Replacement mutants of a minibinder directed at the 2-thiouridine synthetase TtuA-like N-terminal LIM domain-containing protein

Target, 2-thiouridine synthetase TtuA-like N-terminal LIM domain-containing protein: MRCHICGRKGAIFLPYLGKWLCEKHFLRMVRKRFGSNLRRFFKKGEALSLPKGKTLPEVVLRKLMEGKPFRFSRGRKVKADYLEKIANDILLSLFEGKFPKVTLKDKPLYNFRYEELKFFADLLGLKYEESYVRNELVEEVVKYKPGALFSLVGWFG
Starting binder, the first parent: LSKHQFEALEELLGVFKDAHKVNKELEAERDKNGSKDAEKLIKKLEKARKDASKAYLAILNAPEPDKEKDEKFKKALKGVEDVVEDYEKKK

A model of the two together, with the target as the first chain:
């Protein structure tokens, strides 16, 4: 159970990669992935309105936005929706016979699993309310193919 | 999920992926020029997908594979595929 990058003790397993990361390389991965999402979705200096709630995704979103080159005021609303939440919304829409109306460009956490957000928050000692959106089908899909939710969200998002 | 139920889900999502792309193109045509043909196909596609979703839910709720449910599901998926094909031939 060793970090595939440095060989130190693994702290978290990423099933969709089949790899362990230590705390250091997990935090690096989170910051790099989030930074990449920000560069794709927003312009430097843009006015962004962040959610003010206490849920895990909202707390992590605000923490990751600290020090970023945006104006945090009344502006474009940023959502804290994470991978499993978006997948749930997509599947519910599809089973209602509707095409999903999900927009990813306001969701810079869209490709983070809830477990990853939780581990990040716990490592930083952040306080949050649990808010996992449980969907049995989403969970079964992840068990069968760990990377499938990323594809699902990419196809319909 | 059983293997049967998961494989049916994969088939449904694969068909719906193509249908979703077509629907986005049709919505763009409708929004750009008010195409009544595009609006008609959007409604056809929505109905066909609703039928396929209902047929899949019957498989999902079944304790074991059922030939009638499987046949109904395949027929409903073909209904979605036919709308997608009709659009692709016209474009």
């Amino acid at each position: 159970m060793r970090c595939h990058i440095c060989g130190r003790k693994g702290a978290i397993f990423l099933p969709y990669l089949g790899k362990w990361l230590c705390e250091k390389h997990f935090l690096r991965m989170v910051r790099k992935r989030f930074g990449s999402n920000l560069r794709r979705f927003f312009k430097k200096g843009e006015a962004l309105s962040l959610p003010k709630g206490k849920t895990l995704p909202e707390v992590v979103l605000r923490k990751l936005m600290e020090g970023k080159p945006f104006r945090f005021s009344r502006g474009r609303k940023v959502k804290a929706d994470y991978l499993e939440k978006i997948a749930n919304d997509i599947l519910l829409s599809l089973f209602e016979g509707k095409f999903p109306k999900v927009t990813l460009k306001d969701k810079p956490l869209y490709n983070f699993r809830y477990e990853e957000l939780k581990f990040f928050a716990d490592l930083l000692g952040l306080k949050y309310e649990e808010s996992y959106v449980r969907n049995e089908l989403v969970e079964e899909v992840v068990k069968y193919k760990p990377g499938a939710l990323f594809s699902l969200v990419g196809w319909f998002g | 999920l059983s293997k049967h139920q998961f494989e049916a889900l994969e088939e449904l999502l694969g068909v719906f992926k193509d249908a979703h792309k077509v629907n986005k193109e049709l919505e763009a045509e409708r929004d750009k020029n008010g195409s009544k043909d595009a609006e008609k196909l959007i409604k056809k596609l929505e109905k066909a997908r609703k039928d396929a979703s209902k047929a899949y839910l019957a498989i999902l709720n079944a304790p074991e594979p059922d030939k009638e449910k499987d046949e109904k599901f395949k027929k409903a998926l073909k209904g979605v595929e036919d709308v997608v094909e009709d659009y692709e031939k016209k474009k």

All structures, contacts and changes in binding described here were computed; none was measured.

1. The first mutant combined K to W at position 17 with H to V at position 20, both in helix 1 of the binder. In the parent, K17 lay against target W155, and H20 against target F99 and F156. Following the two replacements, binding to the target was predicted to be greatly reduced, and the parent was kept. The model gave no settled placement for this complex, so the new contacts are unknown. V lacks the aromatic ring of H, which may have weakened the match to F99 and F156, though the two changes were not separated.

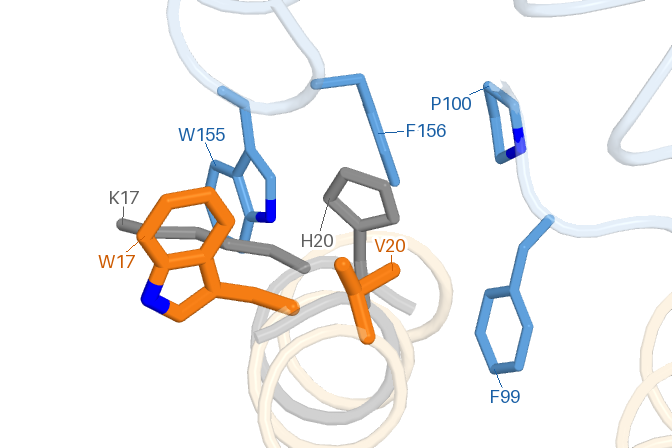
Close-up of K17W and H20V, with the old side chains in gray, the new ones in orange and target residues F99, P100, W155 and F156 in blue. Here and below, any dashes link polar atoms that lie close in one sampled model; a bond that most other predictions lack is treated as absent in the text.

2. The second mutant carried H to P at position 20 (helix 1), with L to E at position 45 and R to E at position 49 (both helix 2). H20 packed on target F99 and F156, and L45 on target F99. R49 covered target K98 and F99, and its side chain hydrogen-bonded to the backbone of G97 and K98. H20P, L45E and R49E / the target: strongly unfavorable, by prediction. The parent was retained. No reliable arrangement of the complex emerged. P is poorly tolerated within helices, a possible cause, but the blame cannot be divided among the three.

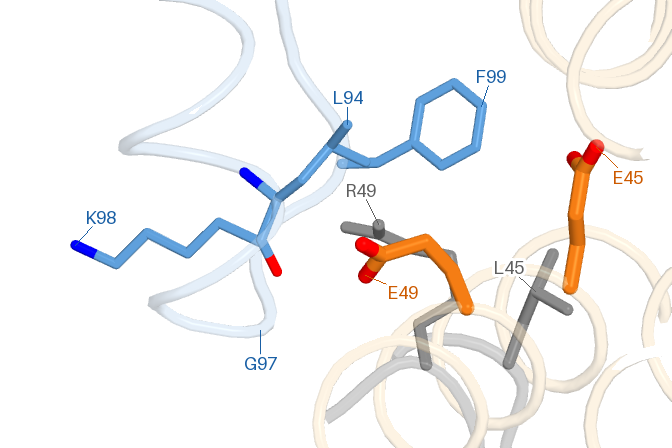
Close-up of L45E and R49E, with target residues L94, G97, K98 and F99.

3. The third mutant joined E to Q at position 10 and K to E at position 17, in helix 1, to S to A at position 53, in helix 2. E10 formed a salt bridge with target K145, K17 packed on target W155, and the S53 side chain hydrogen-bonded to the backbone of target L94. What happened to predicted binding with these replacements is that it went down, by a large margin; the parent stayed in place. The modelled interface was too uncertain to read. Q has no charge with which to keep the salt bridge to K145, which may have contributed.

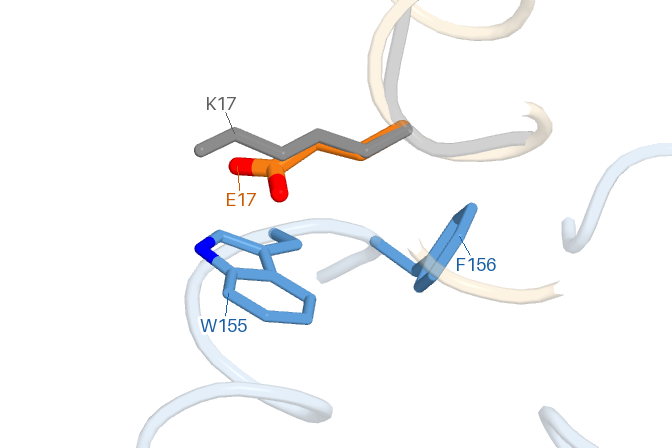
Close-up of K17E, with the variant laid onto the earlier design's pose and target residues W155 and F156 drawn.

4. The fourth mutant paired L to A at position 1, in the N-terminal loop, with L to Y at position 12, in helix 1. L1 packed on target L137 and E140 and made a backbone hydrogen bond to E140; L12 packed on target F95. Seemingly, the double mutant's predicted affinity for the target was about the same as the parent's, and the parent was kept. A1 retained only the packing on E140. Y12 still packed on F95 and added a side-chain hydrogen bond to the backbone of L94. L9 now also reached F95, and S53 bonded to the backbone of G97. These gains perhaps offset the smaller side chain at position 1.

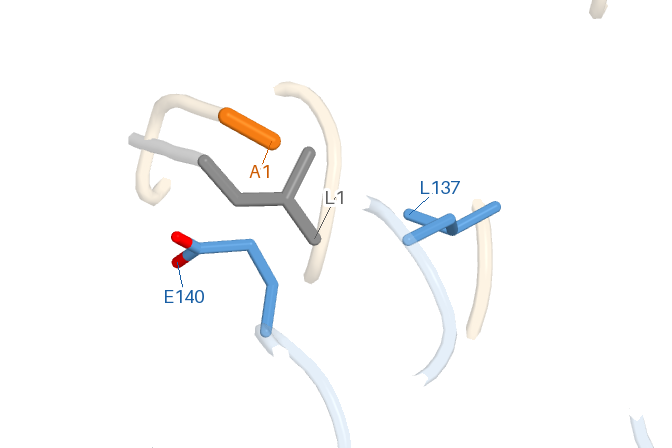
Close-up of L1A, with target residues L137 and E140.

5. The fifth mutant had L to V at position 9 and K to I at position 17, both in helix 1. L9 packed on target L137 and K17 on target W155. Predicted binding by the L9V and K17I mutant trailed far behind that of the parent, which was retained. No dependable pose was obtained, so the replaced contacts cannot be described. V is shorter than L and may have filled the space beside L137 less well, but K17I was present too.

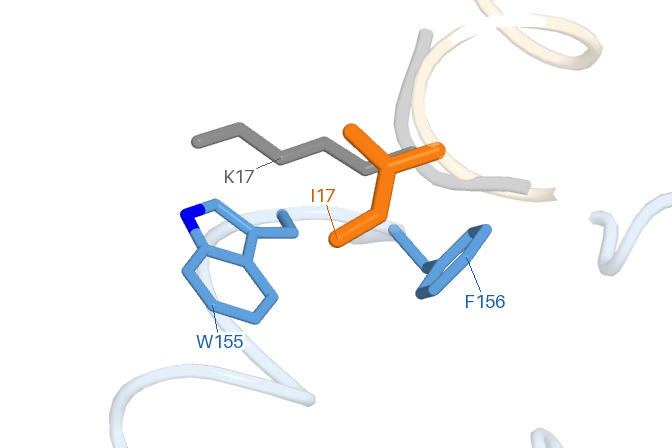
Close-up of K17I, with target residues W155 and F156.

6. The sixth mutant brought together K to E at position 17 (helix 1) and E to S at position 46 and L to F at position 57 (helix 2). K17 packed on target W155, E46 made only light contact with target G97, and L57 packed on target F95. Following these replacements, binding to the target was predicted to be greatly reduced; the parent did not change. The complex was again modelled without confidence. A negative charge generally suits an aromatic ring less well than a positive one, so E17 may have been unwelcome beside W155. The other two changes could equally have mattered.

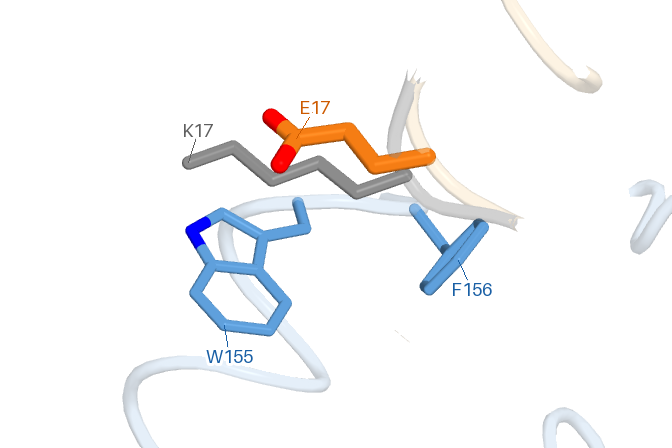
Close-up of K17E, with target residues W155 and F156.

7. The seventh mutant had a single replacement, F to H at position 6 in helix 1. F6 packed on target V141, Y144 and K145. F6H / the target: unfavorable, according to the prediction, and the parent was kept. H6 lay against E140 and Y144 but no longer against V141 or K145. H is smaller and more polar than F, which probably made it a poorer partner for this partly hydrophobic surface.

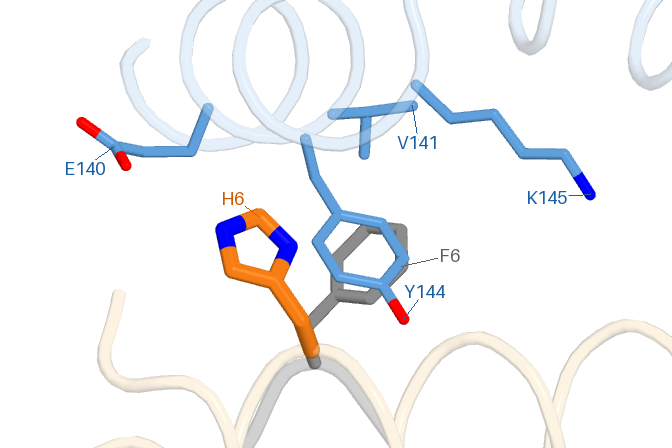
Close-up of F6H, with target residues E140, V141, Y144 and K145.

8. The eighth mutant also had one replacement, L to I at position 9 in helix 1, where L9 packed on target L137. What happened to predicted binding with L9I is that it went down, and the parent was retained. I9 packed on F95 instead of L137. I is as hydrophobic as L but branches differently, so the likely cause was shape rather than polarity.

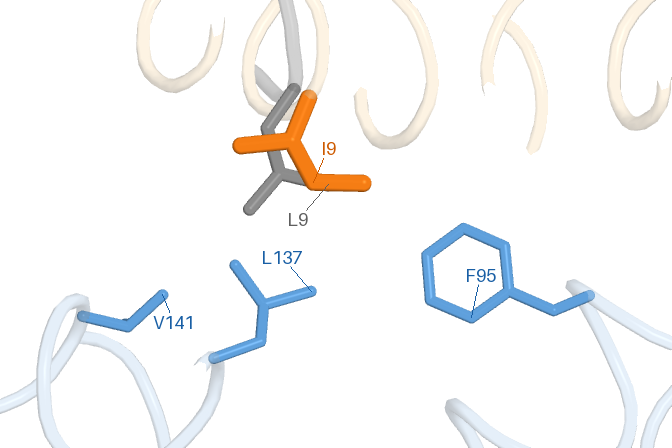
Close-up of L9I, with target residues F95, L137 and V141.

9. The ninth mutant combined H to Y at position 20 (helix 1) with R to M at position 49 and Y to M at position 56 (helix 2). H20 packed on target F99 and F156. R49 packed on K98 and F99 and bonded to the backbone of G97 and K98, while Y56 packed on F95. Seemingly, this mutant's affinity for the target was higher than the parent's, as predicted, and it became the new parent with all three replacements. Y20 packed on F99, P100 and F156, and its side chain hydrogen-bonded to the backbone of F156. M49 kept only F99, M56 kept F95, and L60 gained F95. The larger aromatic side chain at position 20 may have helped, but the three effects were not isolated.

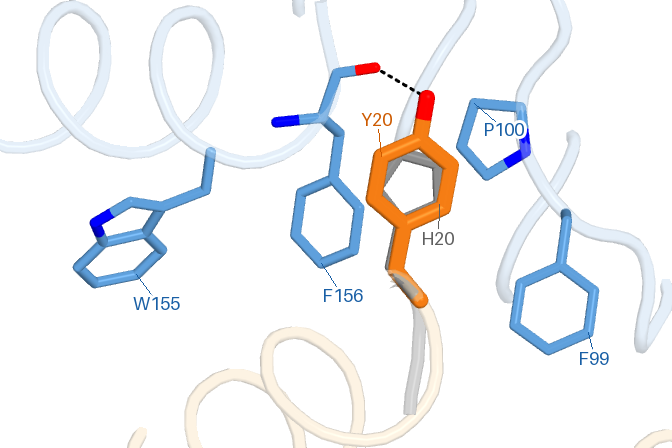
Close-up of H20Y, with target residues F99, P100, W155 and F156.

10. The tenth mutant carried K to L at position 17 in helix 1, where K17 packed on target W155. Predicted binding by the K17L mutant resembled that of the parent, which was kept. L17 packed on both W155 and F156, while F16 lost its contact with F156 and K50 its contact with G97. The added hydrophobic contact was perhaps balanced by these losses.

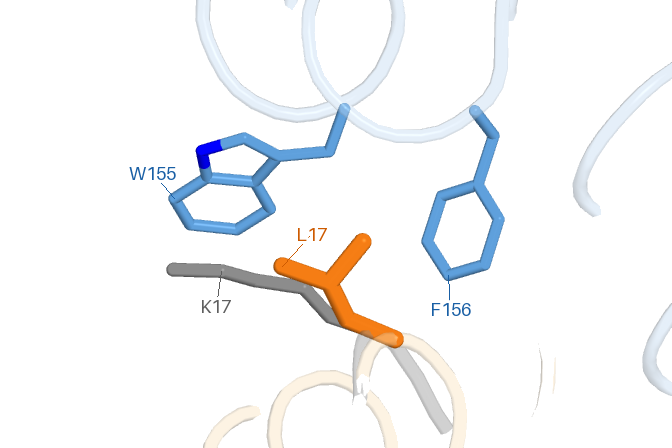
Close-up of K17L, with target residues W155 and F156.

11. The eleventh mutant joined L to G at position 9 and Y to M at position 20 (helix 1) to L to A at position 45 (helix 2). L9 packed on target F95 and L137, and L45 on F99. Y20 packed on F99, P100 and F156 and bonded to the F156 backbone. Following these replacements, binding to the target was predicted to be reduced, and the parent was retained. G9 had no lasting contact with the target. M20 kept the packing but not the hydrogen bond, and A45 still met F99. L12 and L60 both lost F95. G has no side chain to bury, a likely but unisolated part of the loss.

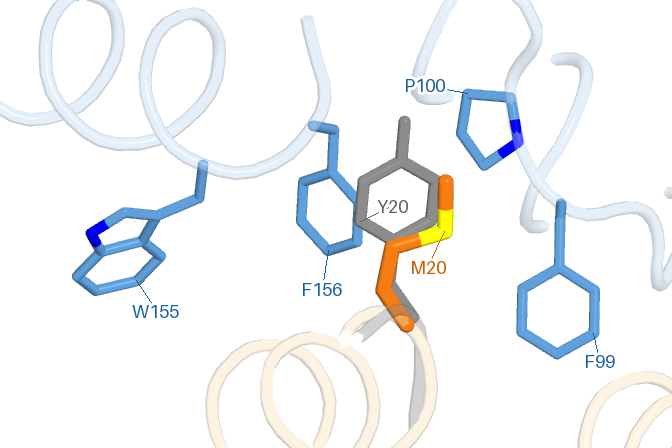
Close-up of Y20M, with target residues F99, P100, W155 and F156.

12. The twelfth mutant had E to K at position 10 and L to T at position 13 (helix 1), and M to L at position 56 (helix 2). E10 formed a salt bridge with target K145, L13 packed on L152, and M56 packed on F95. E10K, L13T and M56L / the target: strongly unfavorable, as predicted, and the parent was unchanged. K10 made no lasting contact, T13 only grazed L94, L152, W155 and F156, and L56 still packed on F95. L12 lost F95, and Y20 lost P100. Like charges on K10 and K145 would be expected to repel, though L13T may also have contributed.

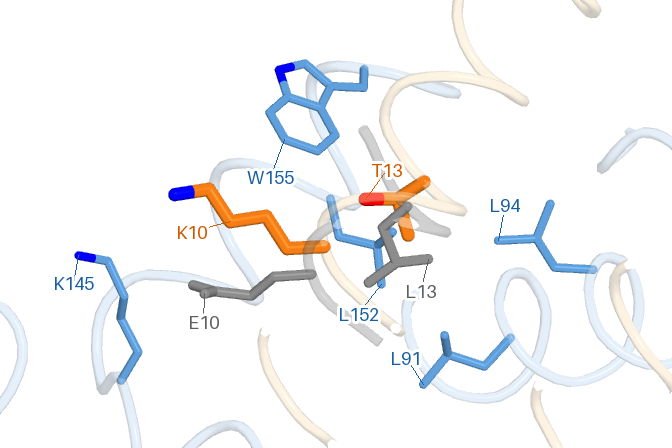
Close-up of E10K and L13T, with target residues L91, L94, K145, L152 and W155.

13. The thirteenth mutant paired A to S at position 19 (helix 1) with L to Q at position 57 (helix 2). A19 packed on target F99 and L57 on target F95. What happened to predicted binding with this pair is that it went up, and both replacements passed into the new parent. S19 touched F99 only lightly, and Q57 still packed on F95. M49 gained G97 and L60 gained L137, but Y20 lost P100, K50 lost G97, and E27 lost its salt bridge with target K101. This mixed exchange does not clearly explain the improvement.

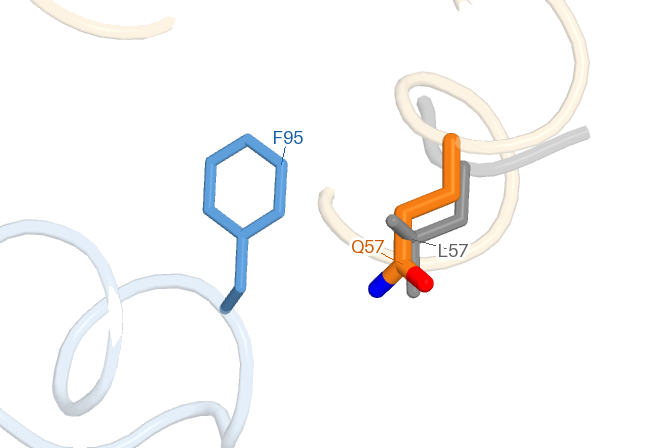
Close-up of L57Q, with target residue F95.

14. The fourteenth mutant combined L to P at position 1 (N-terminal loop), N to T at position 23 (helix 1) and E to T at position 46 (helix 2). L1 packed on target L137 and E140 and made a backbone hydrogen bond to E140. N23 packed on F99, and E46 lightly touched G97. Seemingly, the triple mutant's predicted affinity for the target was far lower than the parent's, and the parent was kept. Its placement on the target was not resolved with confidence. P restricts the backbone, which may have disturbed the hydrogen bond at position 1, but no single replacement can be held responsible.

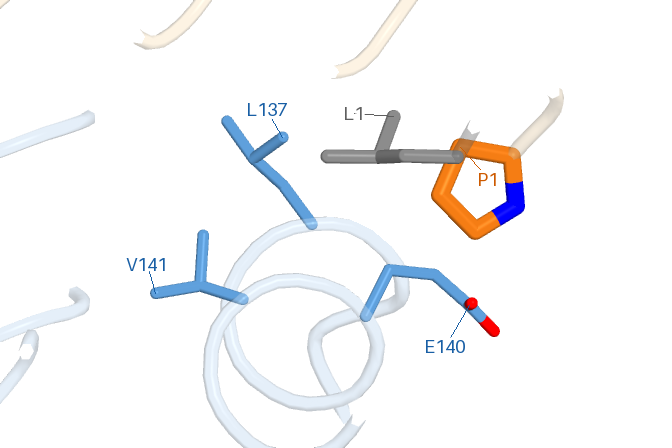
Close-up of L1P, with target residues L137, E140 and V141.

15. The fifteenth mutant had L to M at position 1 in the N-terminal loop, where L1 packed on target L137 and E140 and made a backbone hydrogen bond to E140. Predicted binding by the L1M mutant surpassed that of the parent, and the replacement was adopted. M1 packed on E140, V141 and Y144, with backbone hydrogen bonds to E140 and Y144. K3 gained a backbone hydrogen bond to Y144, and S19 packed on F99. The longer, flexible side chain of M may have suited this surface better.

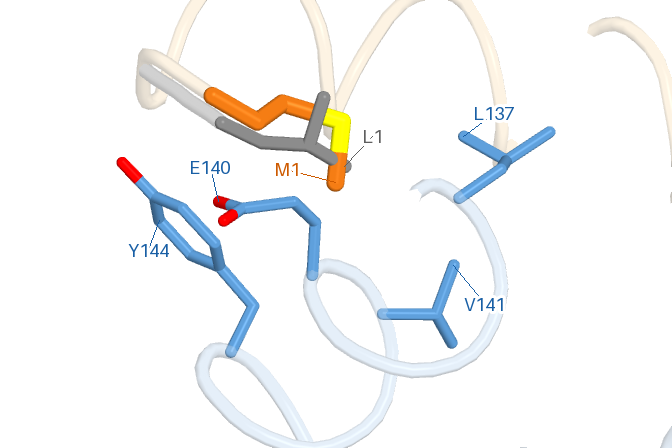
Close-up of L1M, with target residues L137, E140, V141 and Y144.

The fifteenth mutant was the best design overall, with predicted binding far better than that of the starting binder. It carried L1M, A19S, H20Y, R49M, Y56M and L57Q.

Final binder: MSKHQFEALEELLGVFKDSYKVNKELEAERDKNGSKDAEKLIKKLEKAMKDASKAMQAILNAPEPDKEKDEKFKKALKGVEDVVEDYEKKK

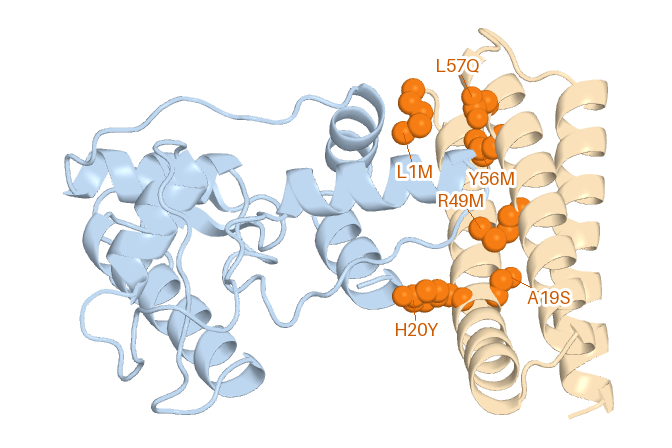
The whole final complex, with the target in pale blue, the binder in pale orange and the side chains that differ from the start as orange spheres.

Taken together, the predictions favored a largely hydrophobic binder surface with a few well-placed polar contacts. At the N-terminus, M at position 1 was preferred to L beside target E140, V141 and Y144. Position 6 favored F over H, and position 9 favored L over I; both comparisons were isolated. At position 17, L was about as good as K against target W155, whereas W, E and I appeared only in much weaker combinations.

Other preferences are less certain because replacements came together. Y at position 20 suited target F99 and F156 in an improved mutant, while V, P and M there accompanied losses. M was accepted at positions 49 and 56, and Q at position 57 beside target F95. L at positions 13 and 45 served target L152 and F99; T at 13, and E or A at 45, occurred only in weaker mutants. Retaining E10 opposite target K145, and S53 for its bond to the L94 backbone, also seems prudent.

The predictions therefore advise against shrinking or reshaping the side chain at position 9, making position 6 more polar, or reversing the charge at position 10. P at positions 1 and 20 is best avoided as well, although its own effect was never isolated.